# Binder mutants against a dioxygenase ferredoxin subunit

The target is the 3-phenylpropionate/trans-cinnamate dioxygenase ferredoxin subunit from Bacillales.

Target sequence: MQHTEGSNPVSDNAYIYVCSSSELEEDDLFECEIGTETVVVGRGEGNVYAVQGICSHAYAELADGELDGTCLTCPLHFACFDIRDGSVLEGPADTPLQVYKAIEADGSIWVSRERG

Starting binder: PSKYERIMERIRRVGRMTIDELRGFFAEMRRAVTRGEFTDEQRRALFRAFMPTLRVARRKAREAAAQ

A model of the two together, with the target as the first chain:
Amino acid sequence: MQHTEGSNPVSDNAYIYVCSSSELEEDDLFECEIGTETVVVGRGEGNVYAVQGICSHAYAELADGELDGTCLTCPLHFACFDIRDGSVLEGPADTPLQVYKAIEADGSIWVSRERG
Amino acid sequence: PSKYERIMERIRRVGRMTIDELRGFFAEMRRAVTRGEFTDEQRRALFRAFMPTLRVARRKAREAAAQ
């Protein structure tokens, strides 16, 4: 049974469908767009997270990087971020990533249109 | 040999490094890529060669810390 924390996002226009739960395996990254913002969604240590999809140090799509556990590594200058809260784990980046709320419910993954 | 070639040779030996040695090597590599010392092709090759070993090293560190 899927774990849910809060209201059911499938009936809420504040959420955008991303992919099915089976399409995002452990360590997978999935890029989506929310308005004009690029967002990356990842499964780290069993949980789904969503953060800013462009590295805060320089333009690079974080979906092209690598997630290991909860550590998201940018492919351009190898900056590392905690996908759970966007915090910088290893430079050269020094600005956290914006966080978005991600919900896994009823076999689907959704991301809020609003920043978390 | 070029700096790129020296670093790629060191990557082949990361399996013998401790976690602290890997962290130091990774910091050195990050500084070099940030300074623009490699072509884009070289940087992509470095990332592809490096990340599998980093993933193993980080998983081992997490497992050891959980005891």

All structures and binding changes here are computed predictions, not measurements.

## 1. R43L

With R43L, would the binder hold the target more firmly than the starting design does?

Prediction: No, less firmly. Binder R43, in helix 3, hydrogen-bonds to the backbone of target P75 and rests against L76. Leucine cannot make that bond, but the mutant has no reliable pose to confirm the cause. The starting binder remains the working design.

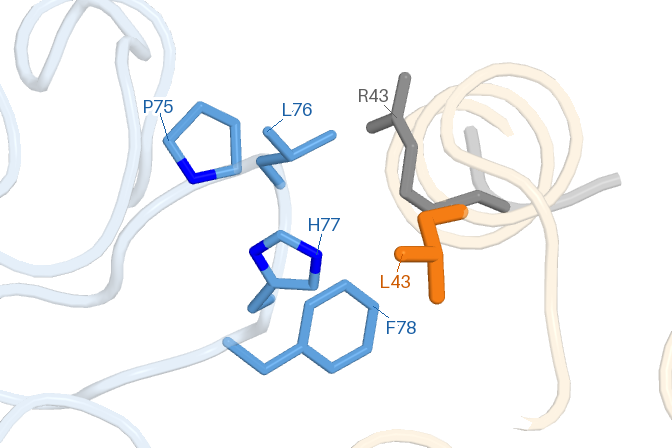
R43L near target P75, L76, H77 and F78, with the old side chain gray, the new one orange and target residues blue. The close-ups each come from a single predicted structure, whose polar contacts are dashed; the text counts only contacts that most of the models share.

## 2. R23H/R30M

Were the binder to carry R23H/R30M, how would it fare against the working design?

Prediction: Likely far worse, with no dependable docking. In helix 2, binder R23 has no consistent partner, while R30 hydrogen-bonds to the backbone of target F78 and lies against F78 and E90. Methionine gives up that bond, a plausible cost, although the two replacements cannot be judged separately.

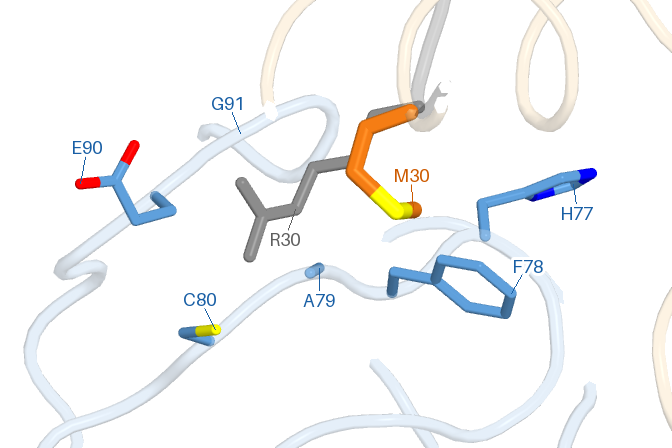
R30M, overlaid on the earlier pose, near target H77, F78 and E90.

## 3. V33E/T34V

Would V33E/T34V bind more weakly than the working design, or more strongly?

Prediction: Much more weakly, most likely. In helix 2, binder V33 nestles against target H77 and F78, while binder T34 only grazes target H57, H77 and P92. The mutant's placement is uncertain. Burying glutamate against aromatic rings may be costly, though T34V could contribute too.

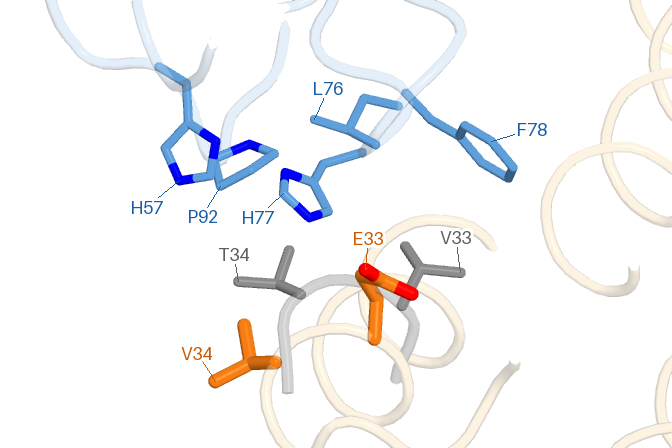
V33E/T34V, overlaid on the earlier pose, near target H57, H77, F78 and P92.

## 4. V33R

Compared with the working design, does V33R improve binding?

Prediction: No, binding declines sharply. A long, charged side chain replaces the compact valine beside target H77 and F78, and no convincing pose emerges. Mutants with either charge here fare badly, suggesting that the site suits a nonpolar residue.

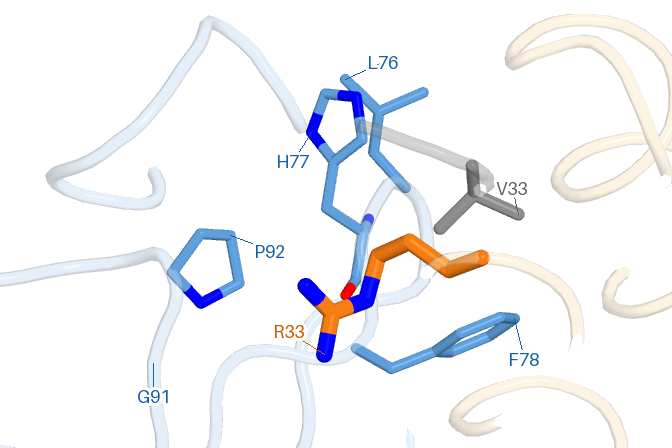
V33R near target L76, H77, F78 and P92.

## 5. M29Q

Does M29Q compromise recognition of the target?

Prediction: Yes, recognition suffers. Binder M29, in helix 2, leans on target F78, whereas the mutant cannot be placed reliably. Glutamine is similar in length but polar, so it probably makes a poorer cover for the ring.

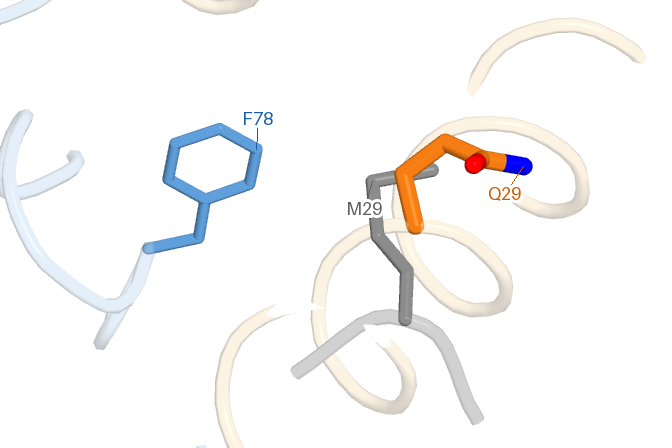
M29Q beside target F78.

## 6. R30T

With R30T, would the binder hold the target more firmly?

Prediction: No, far less firmly, and the pose becomes uncertain. This time binder R30 is replaced alone. Short, branched threonine presumably cannot reach the backbone of target F78 or reproduce arginine's packing along F78 and E90.

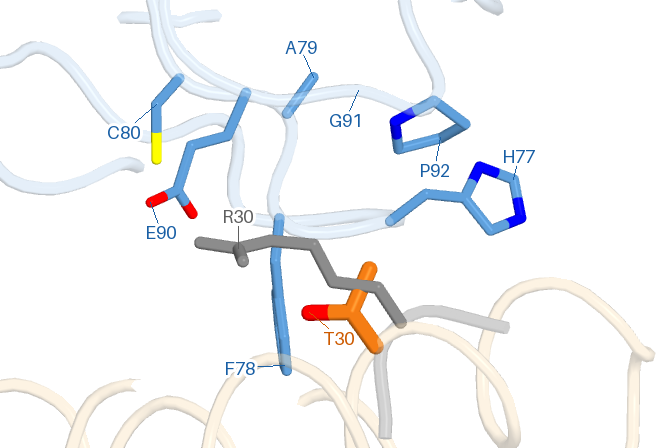
R30T near target F78, C80 and E90.

## 7. R30Y/T34H

Were the binder to carry R30Y/T34H, how would it fare?

Prediction: Likely worse than the working design, with no trustworthy pose. Tyrosine retains bulk but may not reproduce arginine's bond to the backbone of target F78. Histidine enlarges a residue that only brushes the target, and neither effect is isolated.

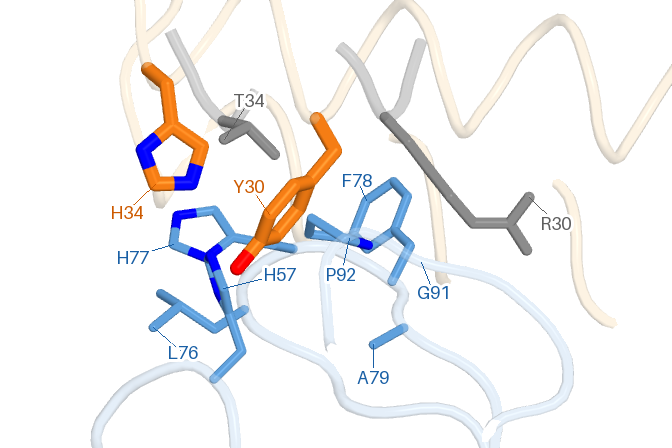
R30Y/T34H, overlaid on the earlier pose, near target H57, H77, F78 and P92.

## 8. L54F

Would L54F bind more weakly than the working design, or more strongly?

Prediction: More strongly, most likely. Neither side chain at this helix 3 position touches the target consistently, so the benefit may be indirect. Binder T34, R43 and R44 gain packing against target P92, H77 and L76, respectively, while binder M51 leaves target T73. L54F joins the working design.

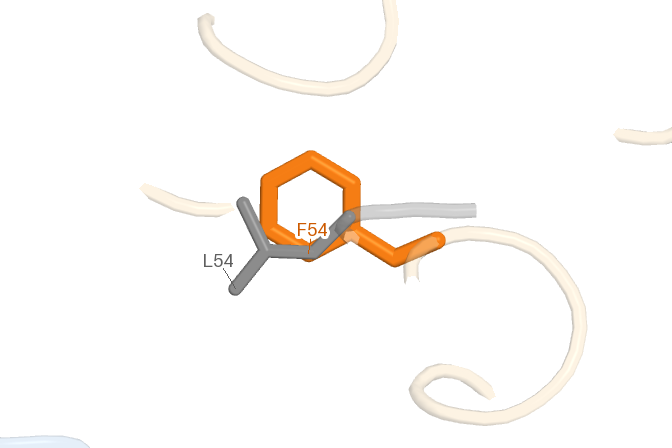
L54F, with no target residue close enough to draw.

## 9. L46Q

Compared with the working design, does L46Q improve binding?

Prediction: No, binding declines. Binder position 46, in helix 3, has no lasting target contact before or after. Binder T34 loses its packing against target P92, but the contacts offer little further explanation.

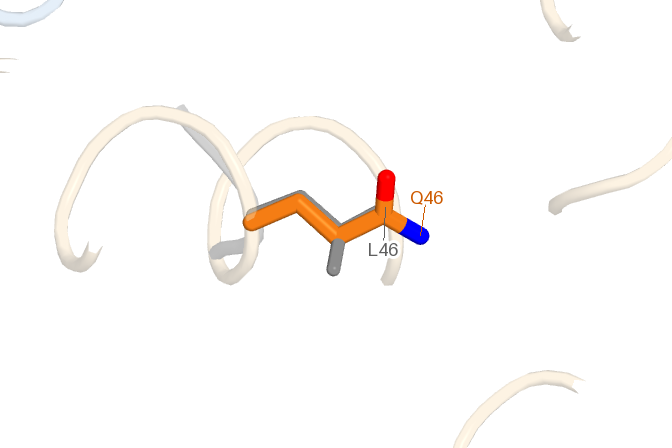
L46Q, with the old binder overlaid on the new pose and no target residue close enough to draw.

## 10. F47Y

Does F47Y compromise recognition of the target?

Prediction: Yes, recognition is compromised. Binder F47, in helix 3, sits among target G65, E66, T73, P75 and F78. Tyrosine adds a hydrogen bond to the target's E66 backbone but loses packing against E66 and T73, and other contacts rearrange. The hydroxyl seems to disturb a close fit.

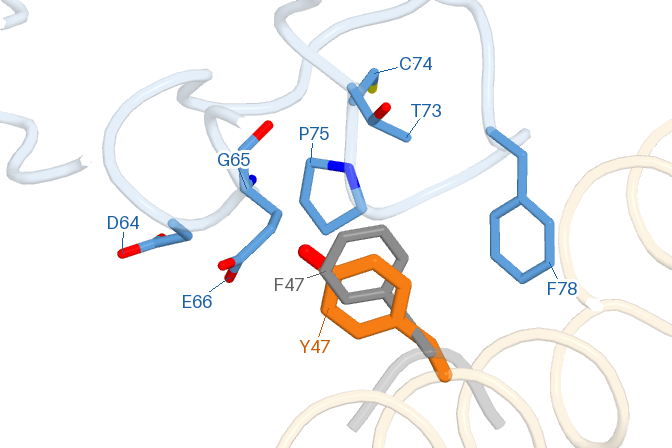
F47Y among target G65, E66, T73, P75 and F78.

## 11. V33M/R58I

With V33M/R58I, would the binder hold the target more firmly?

Prediction: No, far less firmly, and without a reliable pose. Methionine may crowd target H77 and F78, while isoleucine cannot keep the salt bridge from binder R58, in helix 3, to target D68. Either replacement, or both, could be responsible.

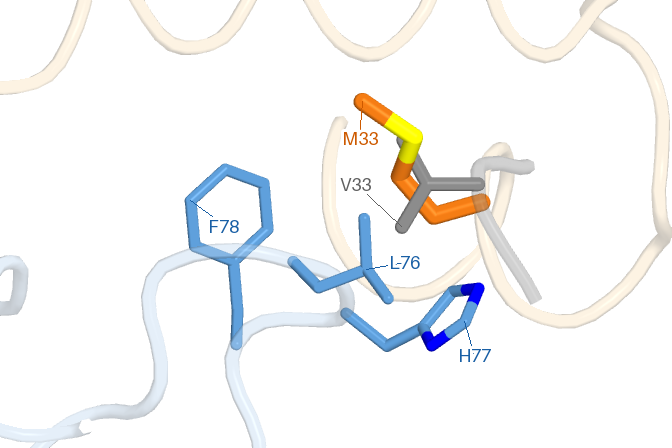
V33M near target L76, H77 and F78.

## 12. R62Q

Were the binder to carry R62Q, how would it fare?

Prediction: Likely worse than the working design. Binder R62, late in helix 3, forms a salt bridge with target D68, whereas neutral glutamine finds no regular partner. The missing charge probably matters. Binder D40 and R44 also lose packing against target L76.

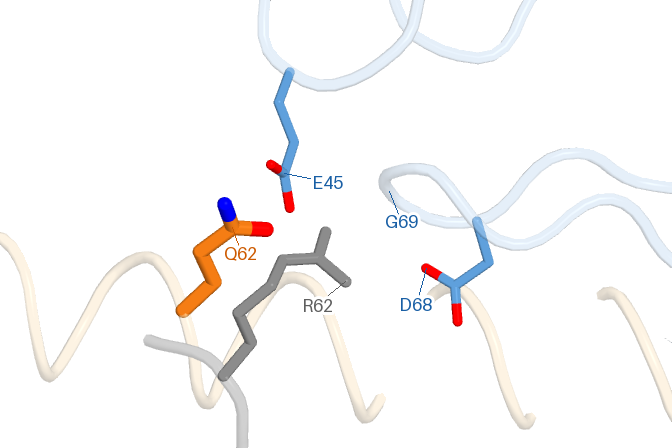
R62Q near target E45, D68 and G69.

## 13. R44L

Would R44L bind more weakly than the working design, or more strongly?

Prediction: Much more strongly, most likely. Binder R44, in helix 3, forms a salt bridge with target D64 and touches L76. Leucine gives up the bridge but covers target P75 and L76, suggesting that nonpolar packing is worth more here. Binder F54 also reaches target D68, and binder R58 moves its packing from target D68 to D27. R44L is carried forward.

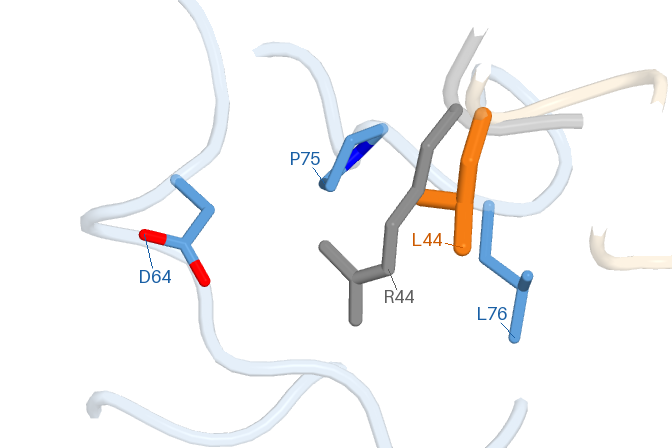
R44L near target D64, P75 and L76.

## 14. D40Y

Compared with the working design, does D40Y improve binding?

Prediction: No, binding falls steeply. Binder D40, in helix 3, lies against target L76. Tyrosine removes the charge and adds a ring that may not fit, although the mutant's pose is too uncertain to show a clash.

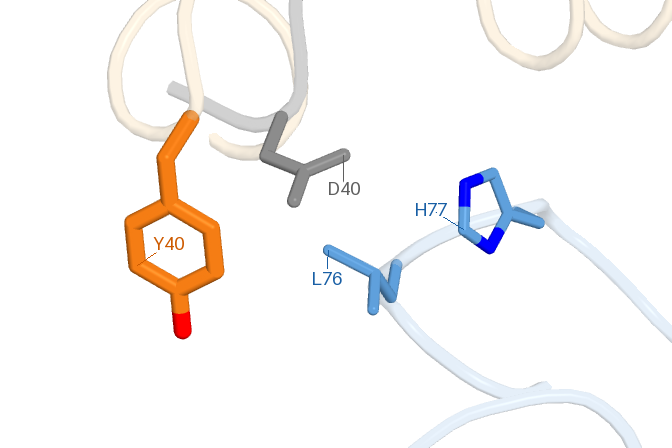
D40Y beside target L76 and H77.

## 15. R55V

Does R55V compromise recognition of the target?

Prediction: Yes, severely. Binder R55, in helix 3, forms a salt bridge with target E66. Valine touches target E66 and D68 but offsets neither charge. Although binder R30 and F47 gain contacts, binder R23, F26 and M29 part from target D68, T73 and F78, respectively.

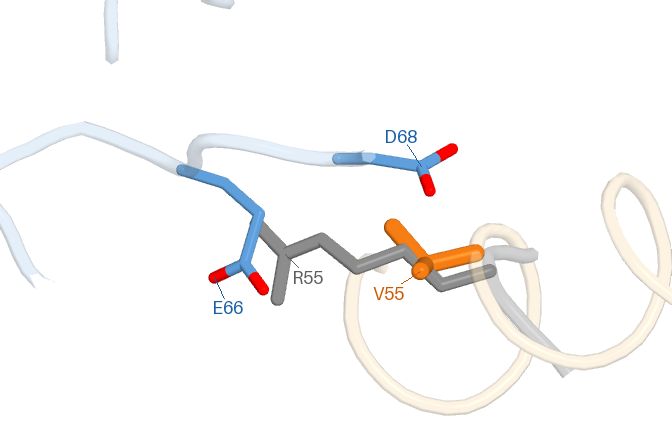
R55V near target E66 and D68, with the old binder overlaid on the new pose.

## 16. R23A/D40A

With R23A/D40A, would the binder hold the target more firmly?

Prediction: No, far less firmly. In the working design, binder R23 now forms a salt bridge with target D68, which alanine removes. Binder A40 scarcely reaches target L76, and binder L44 loses that contact. New contacts from binder R58 and R62 to target D68 apparently fail to compensate. Each replacement's share is unresolved.

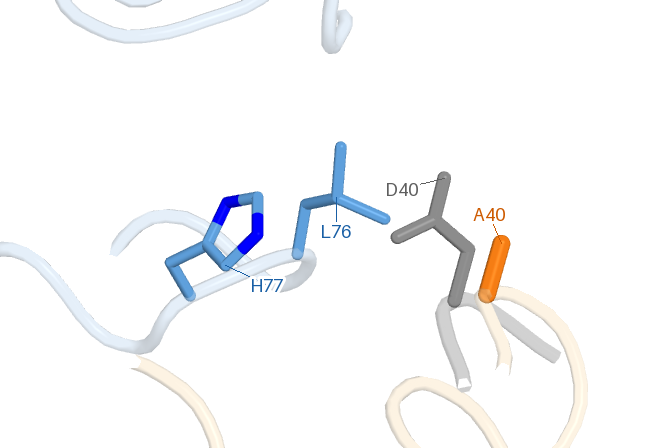
D40A beside target L76 and H77.

## 17. R55G

Were the binder to carry R55G, how would it fare?

Prediction: Likely far worse than the working design. Glycine loses the bridge to target E66, only skims D68 and may loosen the helix. The binder shifts, with its R30 gaining contacts while R23, F26 and M29 lose theirs. Together with R55V, this suggests that arginine helps keep both helices seated.

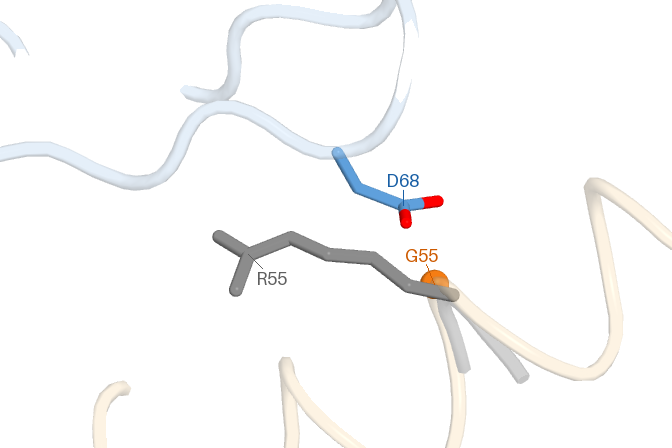
R55G near target D68, with the old binder overlaid on the new pose.

## 18. R43S/L46Q

Would R43S/L46Q bind more weakly than the working design, or more strongly?

Prediction: More strongly, most likely. Binder R43 hydrogen-bonds to target H77 and the L76 backbone, whereas serine makes only glancing contact. Binder D40 gains a hydrogen bond to target H77, binder L44 leaves target L76, and binder position 46 still has no steady partner.

A smaller neighbor may give binder D40 room, but neither replacement can take the credit alone. R43L and L46Q each rank lower in earlier backgrounds, so context may matter. Both R43S and L46Q enter the working design.

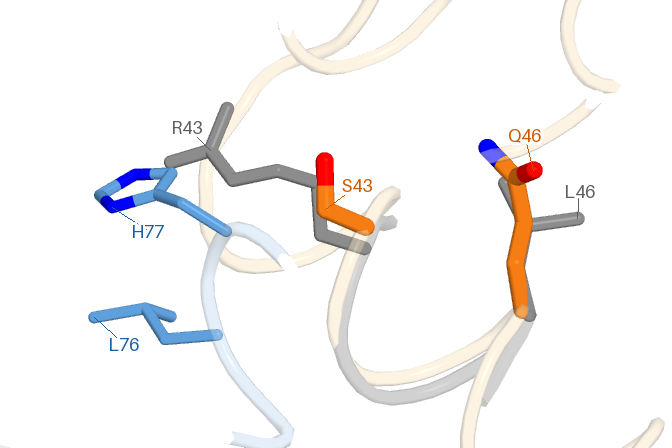
R43S/L46Q with target L76 and H77.

## 19. R23G

Compared with the working design, does R23G improve binding?

Prediction: No, binding declines greatly. The salt bridge to target D68 disappears, and binder F26, M29 and F54 lose packing against target T73, F78 and D68, respectively, despite new contacts from binder R58 and R59. Lost charge and a more flexible helix may both contribute. The replacement is not kept.

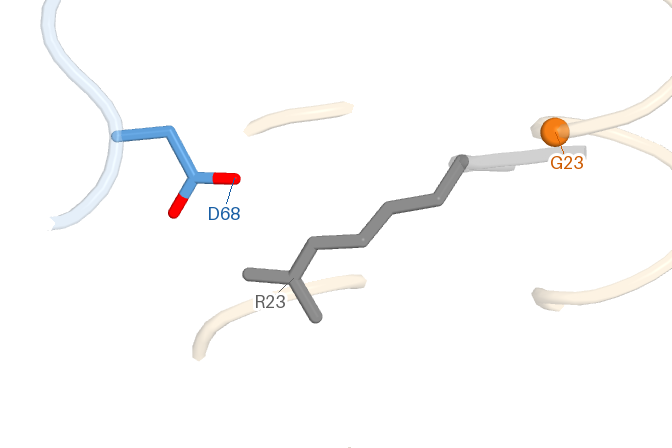
R23G near target D68.

## What the target wants from a binder

The best design overall carries R43S/R44L/L46Q/L54F. It has a confidently modelled interface and is predicted to bind far better than the start.

Final binder: PSKYERIMERIRRVGRMTIDELRGFFAEMRRAVTRGEFTDEQSLAQFRAFMPTFRVARRKAREAAAQ

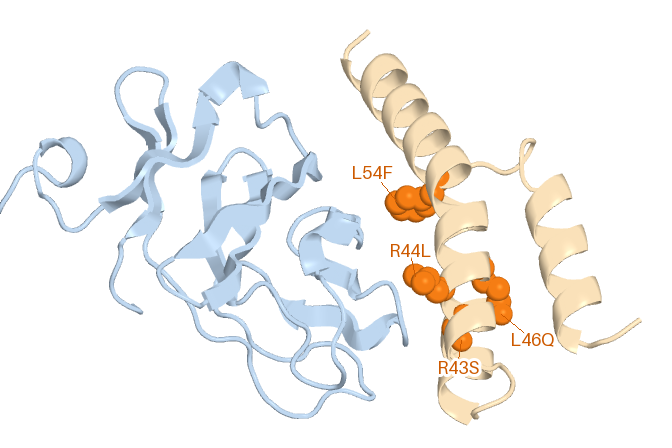
The final complex, with the target pale blue, the binder pale orange and side chains that differ from the start as orange spheres.

The predictions favor a nonpolar cover for target F78, made of binder F26, M29, a compact V33 and F47, with binder R30 reaching the backbone beside the ring. Nearby, they favor leucine at binder position 44 against target P75, and a small, polar D40 against target L76 and H77. Binder F54 helps, perhaps indirectly, while S43 and Q46 are supported only as a pair.

Across the target's acidic D27, E66 and D68, the predictions favor arginines at binder positions 23, 55, 58 and 62, although R58 is never tested alone. They disfavor removing those charges, replacing binder R30, putting charge at binder position 33, adding polarity at 29 or 47, and placing a bulky ring at 40.